Scientist: What is the target, and which part of it does the binder face?

Colleague: It is a bacterial N-acetyltransferase, possibly one domain of a longer protein. Enzymes of this kind move an acetyl group from acetyl-CoA onto an amine. Target sequence: MTDDTLRITHNPAANRFQAELAGATAMLEYRIAGNTVTIFHTLVPPEHRGQGVAAELARTALDWARTQSLRVVPQCSYIAAFMRRNREYGDLLAD

The site combines strand residues E29, H41, T42, L43 and V44 with helix residues A54, S77, Y78, A81, F82, R84, R85 and R87. Loop residues P46, R49, G50 and C76 complete it. So a greasy, partly aromatic patch lies beside several positively charged arginines.

Scientist: And the binder we start from?

Colleague: A nanobody, numbered sequentially along the chain shown. Starting sequence: QVKLQQSGGGLVQPGGSLRLSCAASESTSSDSFMGWYRQAPGNQRELVATITYDGDADYADSVKGRFTISRDNAKNTVYLQMNNLEPGDTAVYYCNLLGENYYGYFEDYWGQGTQVTVSS

Modelled complex:
């Protein structure tokens, strides 16, 4: 029985947000240039899909970007779709 | 690799209705998005509607009130009900799945396209 508490951590040295799941790591990867953060990968291990992990990674990263006054380039299609659907994050979009 | 099989479409008079369907060959996760895009000759592909796994829908302004997207997760199928069709709706309609690939990365998958023609 796999019973992990979802906990998102930020690893700024590796430019990613991550969740340690039983036997695997989910992650959201980014790079910063100036006042812009580009989010370019979202990975959820196949055995842990469908548990809301990608949404929590996105929410955590976007909330963080807001606190840092960063604008977001959603290079990852998932983040682009997430931001379009969750309109409270729409003001973060970089031009 | 997941495949998207579209059905529906065709020729209809203005004011008519059509229903598009798109079935995914594999189950989709609750993190996935499905949707419909369209492309008229000489134009870029444009978003028509998207829907989350939980049924939260979003529409392009040009189709609000006339089109309805819905999703049957048990059948891995997304639908587009198109009412009050206008000549400007003439396009090839593409089904889209934004979901996890074999390795866990999110990717866009596309259906083969189906022609919708609204003859004035």
């Amino acid at each position: 029985m796999t019973d992990d508490t979802l906990r998102i951590t930020h690893n700024p040295a590796a430019n990613r947000f991550q969740a340690e799941l039983a036997g695997a790591t989910a992650m959201l990867e980014y790079r910063i240039a100036g006042n812009t953060v580009t989010i370019f990968h979202t990975l959820v291990p196949p055995e842990h899909r469908g548990q809301g992990v990608a949404a929590e990674l996105a929410r955590t990263a976007l909330d963080w970007a807001r606190t840092q006054s960063l604008r977001v380039v959603p290079q990852c299609s998932y983040i682009a779709a997430f931001m379009r659907r969750n309109r409270e994050y729409g003001d973060l979009l970089a031009d | 690799q997941v495949k998207l099989q579209q059905s529906g479409g065709g020729l209809v008079q203005p004011g008519g209705s059509l229903r598009l369907s798109c079935a995914a060959s594999e189950s989709t996760s609750s993190d996935s998005f499905m949707g419909w895009y369209r492309q008229a000759p000489g134009n870029q592909r444009e978003l028509v509607a998207t829907i989350t796994y939980d049924g939260d829908a979003d529409y392009a302004d040009s189709v609000k009130g006339r089109f309805t997207i819905s999703r049957d997760n048990a059948k891995n199928t997304v639908y587009l009900q198109m009412n009050n069709l206008e000549p400007g709706d003439t396009a090839v309609y593409y089904c889209n799945l934004l979901g996890e690939n074999y390795y866990g990365y999110f990717e866009d998958y596309w259906g083969q396209g189906t022609q919708v023609t609204v003859s004035s």

In its modelled complex, CDR1 F33 sits against target Y78 and A81, while CDR2 D56 forms a salt bridge with target R85. CDR3 supplies much of the rest: F106 meets target T42, A54 and Y78, and G104 pairs backbone to backbone with target V44. Nothing here is measured: the structures are computed, and each mutation's effect comes from comparing how a structure prediction model scores the interfaces.

Scientist: The first step combines D31Y in CDR1, D58W in CDR2 and Y105I in CDR3. What do the old residues touch?

Colleague: Binder D31 lightly contacts target G50, Q51, G52, A54 and Y78, and D58 just reaches target R84. Y105 rests against target H41 and L43. Together, the three mutations are predicted to strongly destabilize the complex, so the parent sequence stays as it is. The model finds no reliable placement for the variant. Losing two acids near an arginine-rich surface may contribute, but the step cannot separate the three.

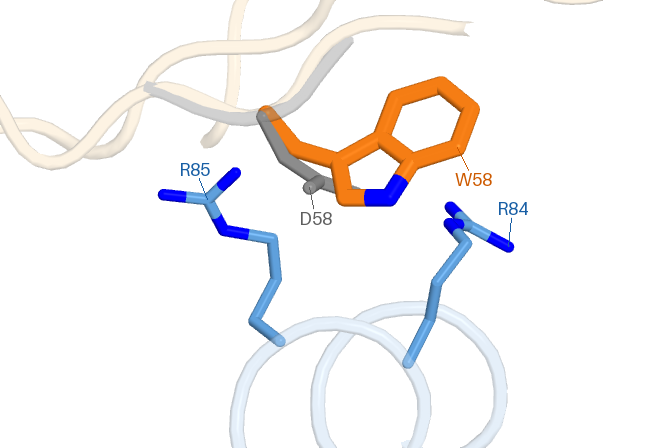
D58W, with the old side chain in gray, the new one in orange and target residues R84 and R85 in blue, laid onto the earlier design's pose. Each close-up shows one of several predicted models, with close polar atoms joined by dashes; the discussion ignores those that don't recur across predictions.

Scientist: Next is T52Y alone, in CDR2. The threonine sits against target R85. What does tyrosine do there?

Colleague: Computed binding goes up, and T52Y joins the parent sequence. Y52 still rests against target R85, and the neighbouring binder residue D54 now forms a salt bridge with that same arginine. CDR1 S29 loses its contact with target R49. A likely reason for the gain is that tyrosine offers the arginine a larger, aromatic surface.

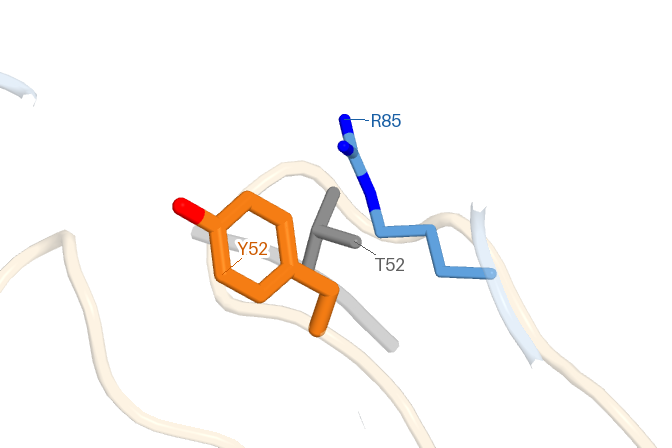
T52Y beside target residue R85.

Scientist: The following step brings S29Y in CDR1 together with L98I and Y103A in CDR3. What is there beforehand?

Colleague: Binder S29 has no steady target contact at this point. L98 lies against target S77 and Y78, and Y103 only grazes target L43 and P46. As a set, the mutations are predicted to improve binding, and all three are carried forward. Y29 now rests against target R49, I98 keeps its predecessor's contacts, and A103 still grazes the same two residues. Binder E100 loses its contact with R49. The new tyrosine contact may help, though no single mutation can take the credit.

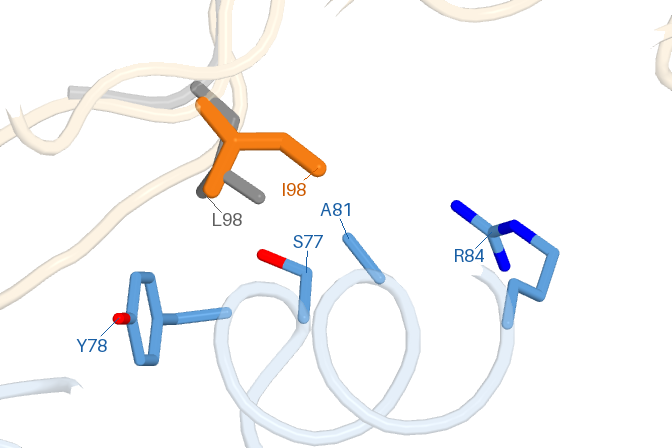
L98I near target residues S77, Y78, A81 and R84.

Scientist: Now D58W returns, in CDR2, with I98L and E100D in CDR3. Has D58 gained a role by now?

Colleague: Yes, binder D58 now forms a salt bridge with target R87. I98 sits against target S77 and Y78, and E100 lightly contacts target V44 and R49. The combination is predicted to impair binding severely, and the parent sequence is kept. No dependable pose emerges, so there are no new contacts to compare. Tryptophan cannot replace the negative charge facing R87, which is a plausible cause, but the mutations are not tested apart.

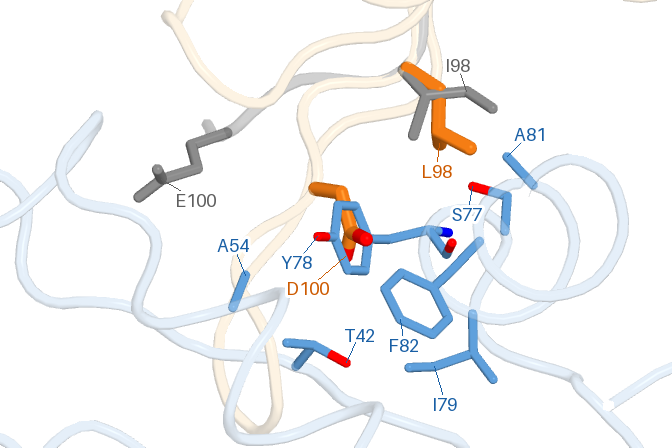
E100D and I98L near target residues T42, A54, S77, Y78, I79, A81 and F82, laid onto the earlier design's pose.

Scientist: What about three leucines at once: F33L in CDR1, Y52L in CDR2 and F106L in CDR3?

Colleague: Binder F33 touches target Y78, A81 and R85, and Y52 touches R85. F106 covers target T42, A54 and Y78, and its backbone hydrogen-bonds with T42. The triple change is predicted to diminish binding by a wide margin, and none of it is kept. The model cannot place the complex with confidence. Leucine is greasy but not aromatic, so the loss of three rings together is a reasonable suspect.

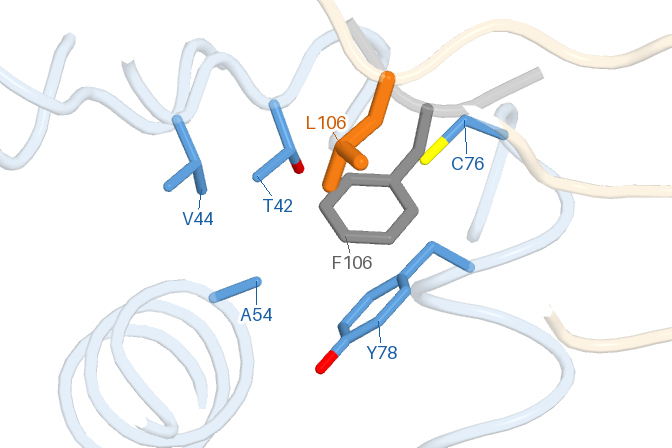
F106L near target residues T42, V44, A54, C76 and Y78.

Scientist: F33L comes back in the next step, this time with D56E and D58N in CDR2. D56 pairs with target R85 and D58 with target R87, correct?

Colleague: Correct, both as salt bridges, and binder F33 still meets target Y78, A81 and R85. Computed binding goes down sharply, leaving the parent sequence in place. Again there is no trustworthy pose. D56E preserves the negative charge, whereas D58N removes one and F33L removes a ring. Either loss could matter, and this step doesn't say which.

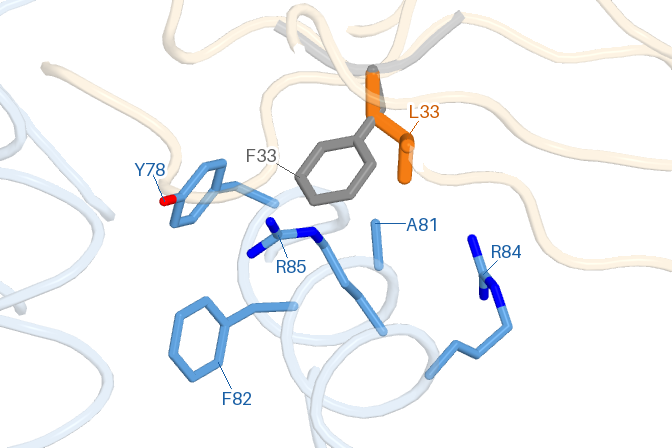
F33L near target residues Y78, A81, F82, R84 and R85, laid onto the earlier design's pose.

Scientist: D108F is a single mutation near the end of CDR3. What does the aspartate do?

Colleague: It hydrogen-bonds to target S77. Replacing it is predicted to destabilize the complex strongly, so D108 remains. The modelled interface is no longer well defined. Phenylalanine's side chain cannot form that hydrogen bond, which probably explains at least part of the drop.

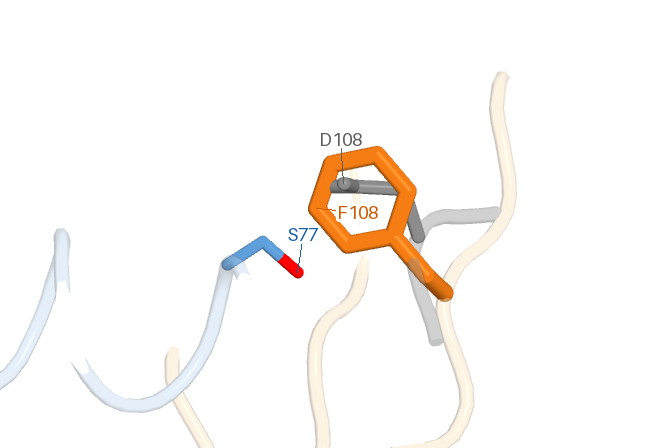
D108F beside target residue S77, laid onto the earlier design's pose.

Scientist: Then Y29M in CDR1 with A103Y and G104S in CDR3. A103Y restores the starting residue. What do the current ones contribute?

Colleague: Binder Y29 sits against target R49, A103 grazes target L43 and P46, and G104 pairs backbone to backbone with target V44. The trio is predicted to impair binding by a large amount, and the parent sequence is unchanged. M29 has no steady target contact, and Y103 only grazes L43. S104 gains a hydrogen bond to R49 and a contact with L43, but the backbone pairing with V44 is gone. Binder E100 also reaches R49. The lost pairing may outweigh the gains, though the mutations are not separated.

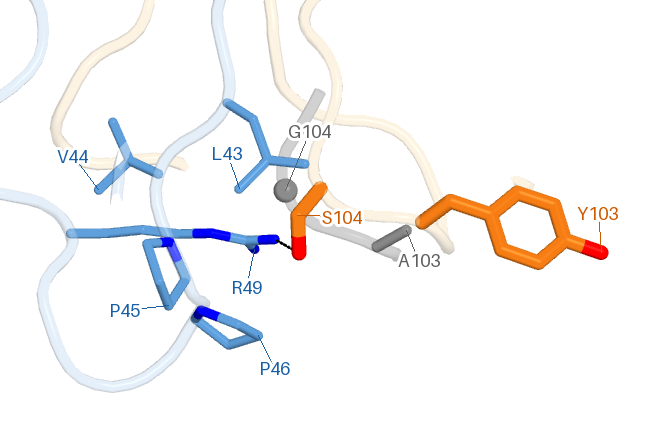
G104S and A103Y near target residues L43, V44, P45, P46 and R49.

Scientist: Another triple: F33S in CDR1, with E100Q and F106P in CDR3.

Colleague: Here F33 rests against target Y78, A81 and R85, while E100 has light contact with target V44 and R49. F106 covers target T42, A54 and Y78 and makes its backbone bond with T42. A steep fall follows: the set is predicted to diminish binding greatly, and nothing is carried forward. No confident arrangement remains to inspect. Two aromatic side chains disappear from a greasy area, a likely but unproven cause.

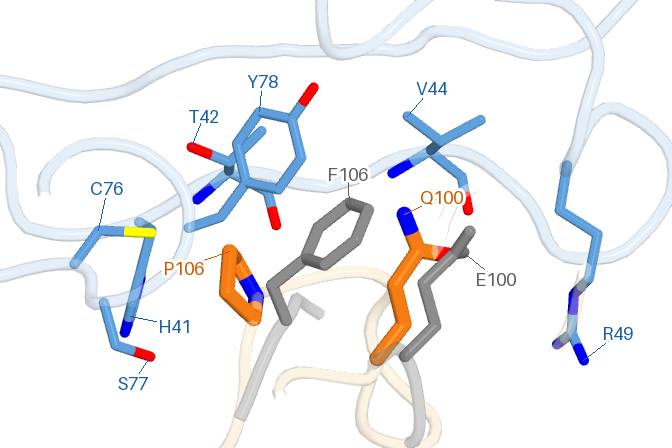
F106P and E100Q near target residues H41, T42, V44, R49, C76, S77 and Y78.

Scientist: Y105V stands alone, in CDR3. The tyrosine touches target H41 and L43. Is valine enough?

Colleague: Computed binding goes down, clearly but not drastically, and Y105 stays. V105 touches the same two target residues, so the list of contacts alone doesn't explain the drop. Valine is smaller and has no ring, so it probably covers them less well.

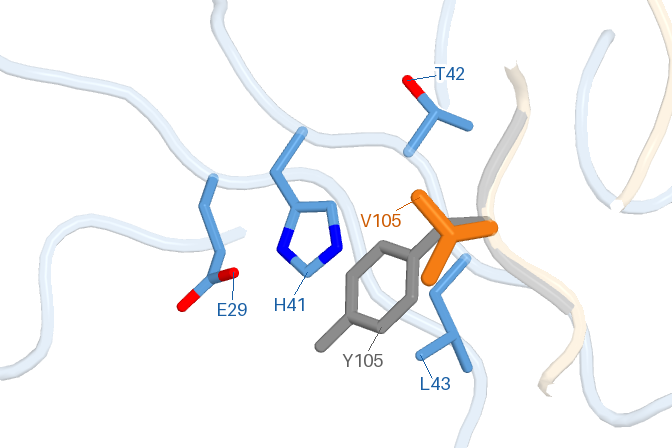
Y105V near target residues E29, H41, T42 and L43.

Scientist: Next come F33I in CDR1, and I98L and F106L in CDR3.

Colleague: Binder F33 contacts target Y78, A81 and R85, and I98 contacts target S77 and Y78. F106 has its T42 backbone bond plus contacts with T42, A54 and Y78. Together the mutations are predicted to destabilize the complex markedly, and the parent sequence holds. The model gives no reliable pose. I98L swaps one greasy residue for another, while the other two each remove a ring, so the rings are the likelier issue.

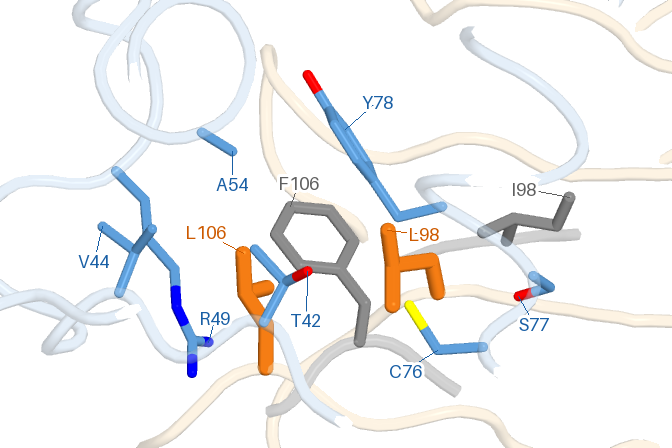
F106L and I98L near target residues T42, V44, R49, A54, C76, S77 and Y78.

Scientist: G99Q changes a CDR3 glycine with no steady target contact. Does anything happen?

Colleague: It is predicted to boost binding, and the mutation enters the parent sequence. Yet Q99 makes no steady target contact either, and binder D31 loses a hydrogen bond to the backbone of target G50. The contacts leave this gain unexplained.

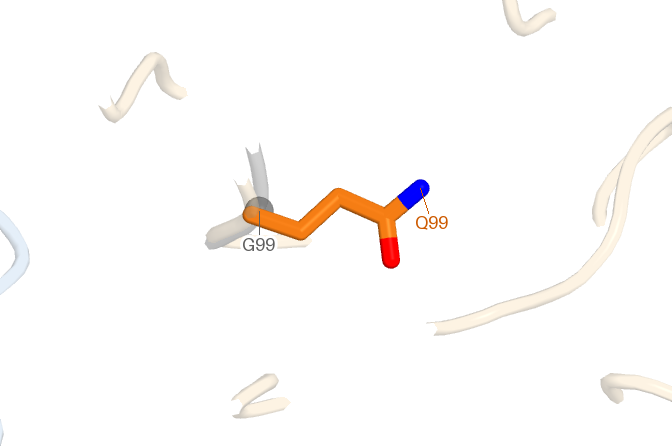
G99Q in the binder, with no target residue close enough to be drawn.

Scientist: Back to position 105 in CDR3, now with Y105E. The tyrosine still sits against target H41 and L43?

Colleague: It does. With glutamate, the complex is predicted to be strongly destabilized, so Y105 is retained. E105 still touches both residues and even adds a hydrogen bond to H41. That bond evidently doesn't compensate. A charged side chain suits greasy L43 poorly, which may be the reason.

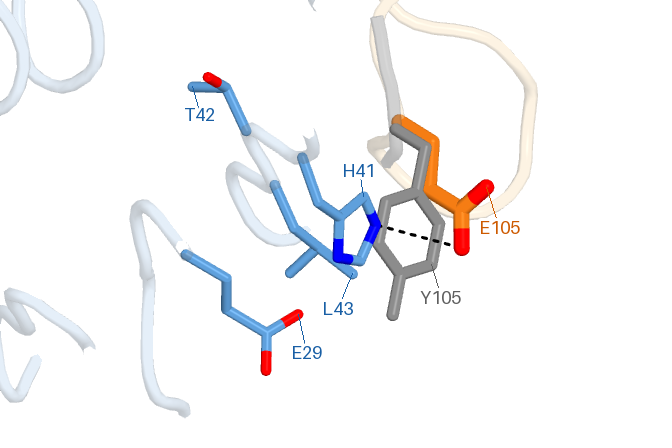
Y105E near target residues E29, H41, T42 and L43.

Scientist: F106H, also in CDR3, keeps an aromatic ring. What is at stake?

Colleague: The contacts of F106 with target T42, A54 and Y78, plus its backbone bond to T42. The mutation is predicted to impair binding heavily, and the parent sequence goes on unaltered. H106 keeps the backbone bond but touches only Y78 with its side chain. Histidine is more polar than phenylalanine, so it probably fits this greasy spot less well.

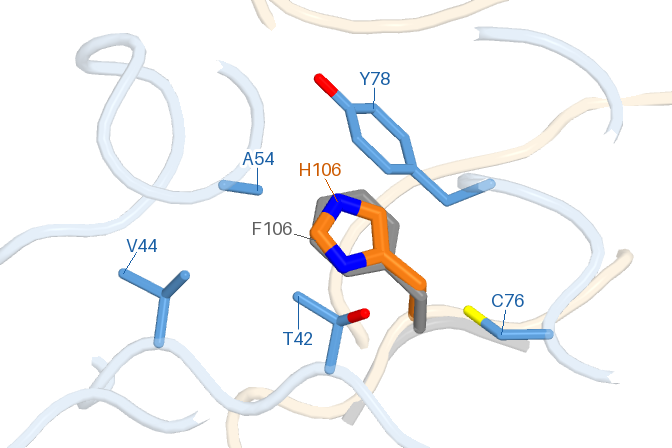
F106H near target residues T42, V44, A54, C76 and Y78.

Scientist: Three serines now: D54S in CDR2, with G104S and Y105S in CDR3.

Colleague: Binder D54 has a salt bridge with target R85, G104 its backbone pairing with target V44, and Y105 its contacts with target H41 and L43. Computed binding goes down a long way, and all three mutations are dropped. The pose is too uncertain to read. Serine brings neither the charge of D54 nor the ring of Y105, but their separate shares are unknown.

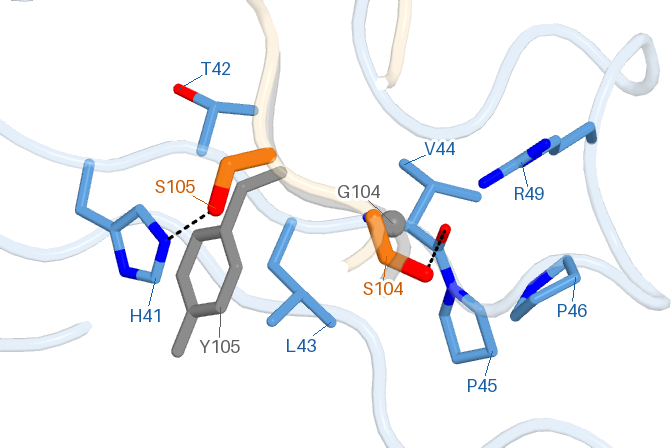
G104S and Y105S near target residues H41, T42, L43, V44, P45, P46 and R49.

Scientist: And F106M, greasy but without a ring, at the same CDR3 position facing target T42, A54 and Y78?

Colleague: Binding is predicted to diminish, plainly though less than with histidine, and F106 is kept. M106 holds the backbone bond to T42 and touches T42, C76 and Y78, but not A54. Elsewhere, binder Y29 and D31 gain contacts with target G50, and D31 hydrogen-bonds to the backbone of G52. Those extras don't rescue it, perhaps because methionine lacks the aromatic surface.

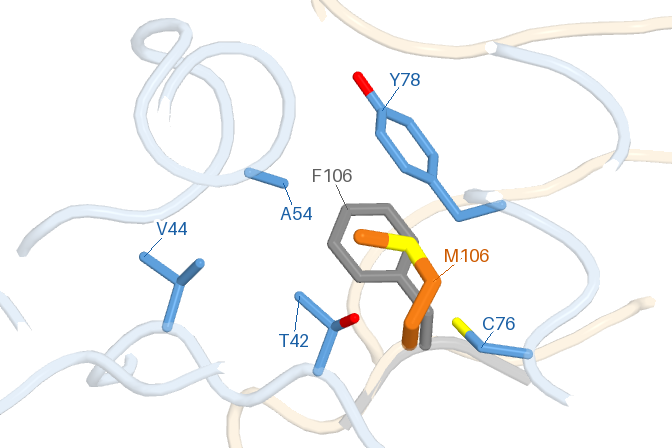
F106M near target residues T42, V44, A54, C76 and Y78.

Scientist: Which design comes out best overall?

Colleague: The parent sequence carrying S29Y, T52Y, L98I, G99Q and Y103A. It is predicted to bind far better than the starting design, with a confidently modelled interface. Whether it really binds is unknown. Final sequence: QVKLQQSGGGLVQPGGSLRLSCAASESTYSDSFMGWYRQAPGNQRELVATIYYDGDADYADSVKGRFTISRDNAKNTVYLQMNNLEPGDTAVYYCNLIQENYAGYFEDYWGQGTQVTVSS

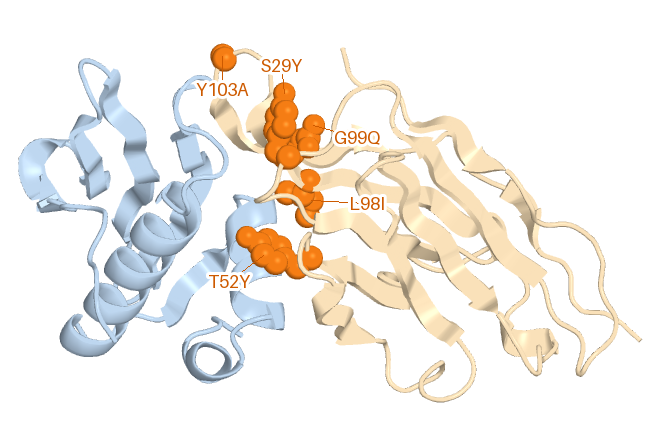
The whole final complex, with the target in pale blue, the binder in pale orange and the side chains that differ from the start as orange spheres.

Scientist: So what does this target want from a binder?

Colleague: The predictions favor a large, greasy aromatic at 106, against target T42, A54 and Y78. Histidine and methionine each fall short there on their own. They also favor tyrosine at 105, facing target H41 and L43: valine alone costs binding, and glutamate alone costs much more. At 108, aspartate suits target S77, and phenylalanine is best avoided. At 52, tyrosine against target R85 is a gain seen in isolation.

Other lessons are less certain because the mutations came in groups. Phenylalanine at 33 looks worth keeping, since every set that replaces it fares far worse. Acids at 54, 56 and 58 make sense opposite target R85 and R87, and glycine at 104 keeps its backbone pairing with target V44. Tyrosine at 29 and isoleucine at 98 belong to a helpful set, without individual proof. Glutamine at 99 helps for reasons the contacts don't show.

Above all, the predictions advise against trading the aromatic residues for smaller or more polar ones, or giving up acids that face the arginines. A new contact is no guarantee either: glutamate at 105 gains a hydrogen bond and still loses predicted binding.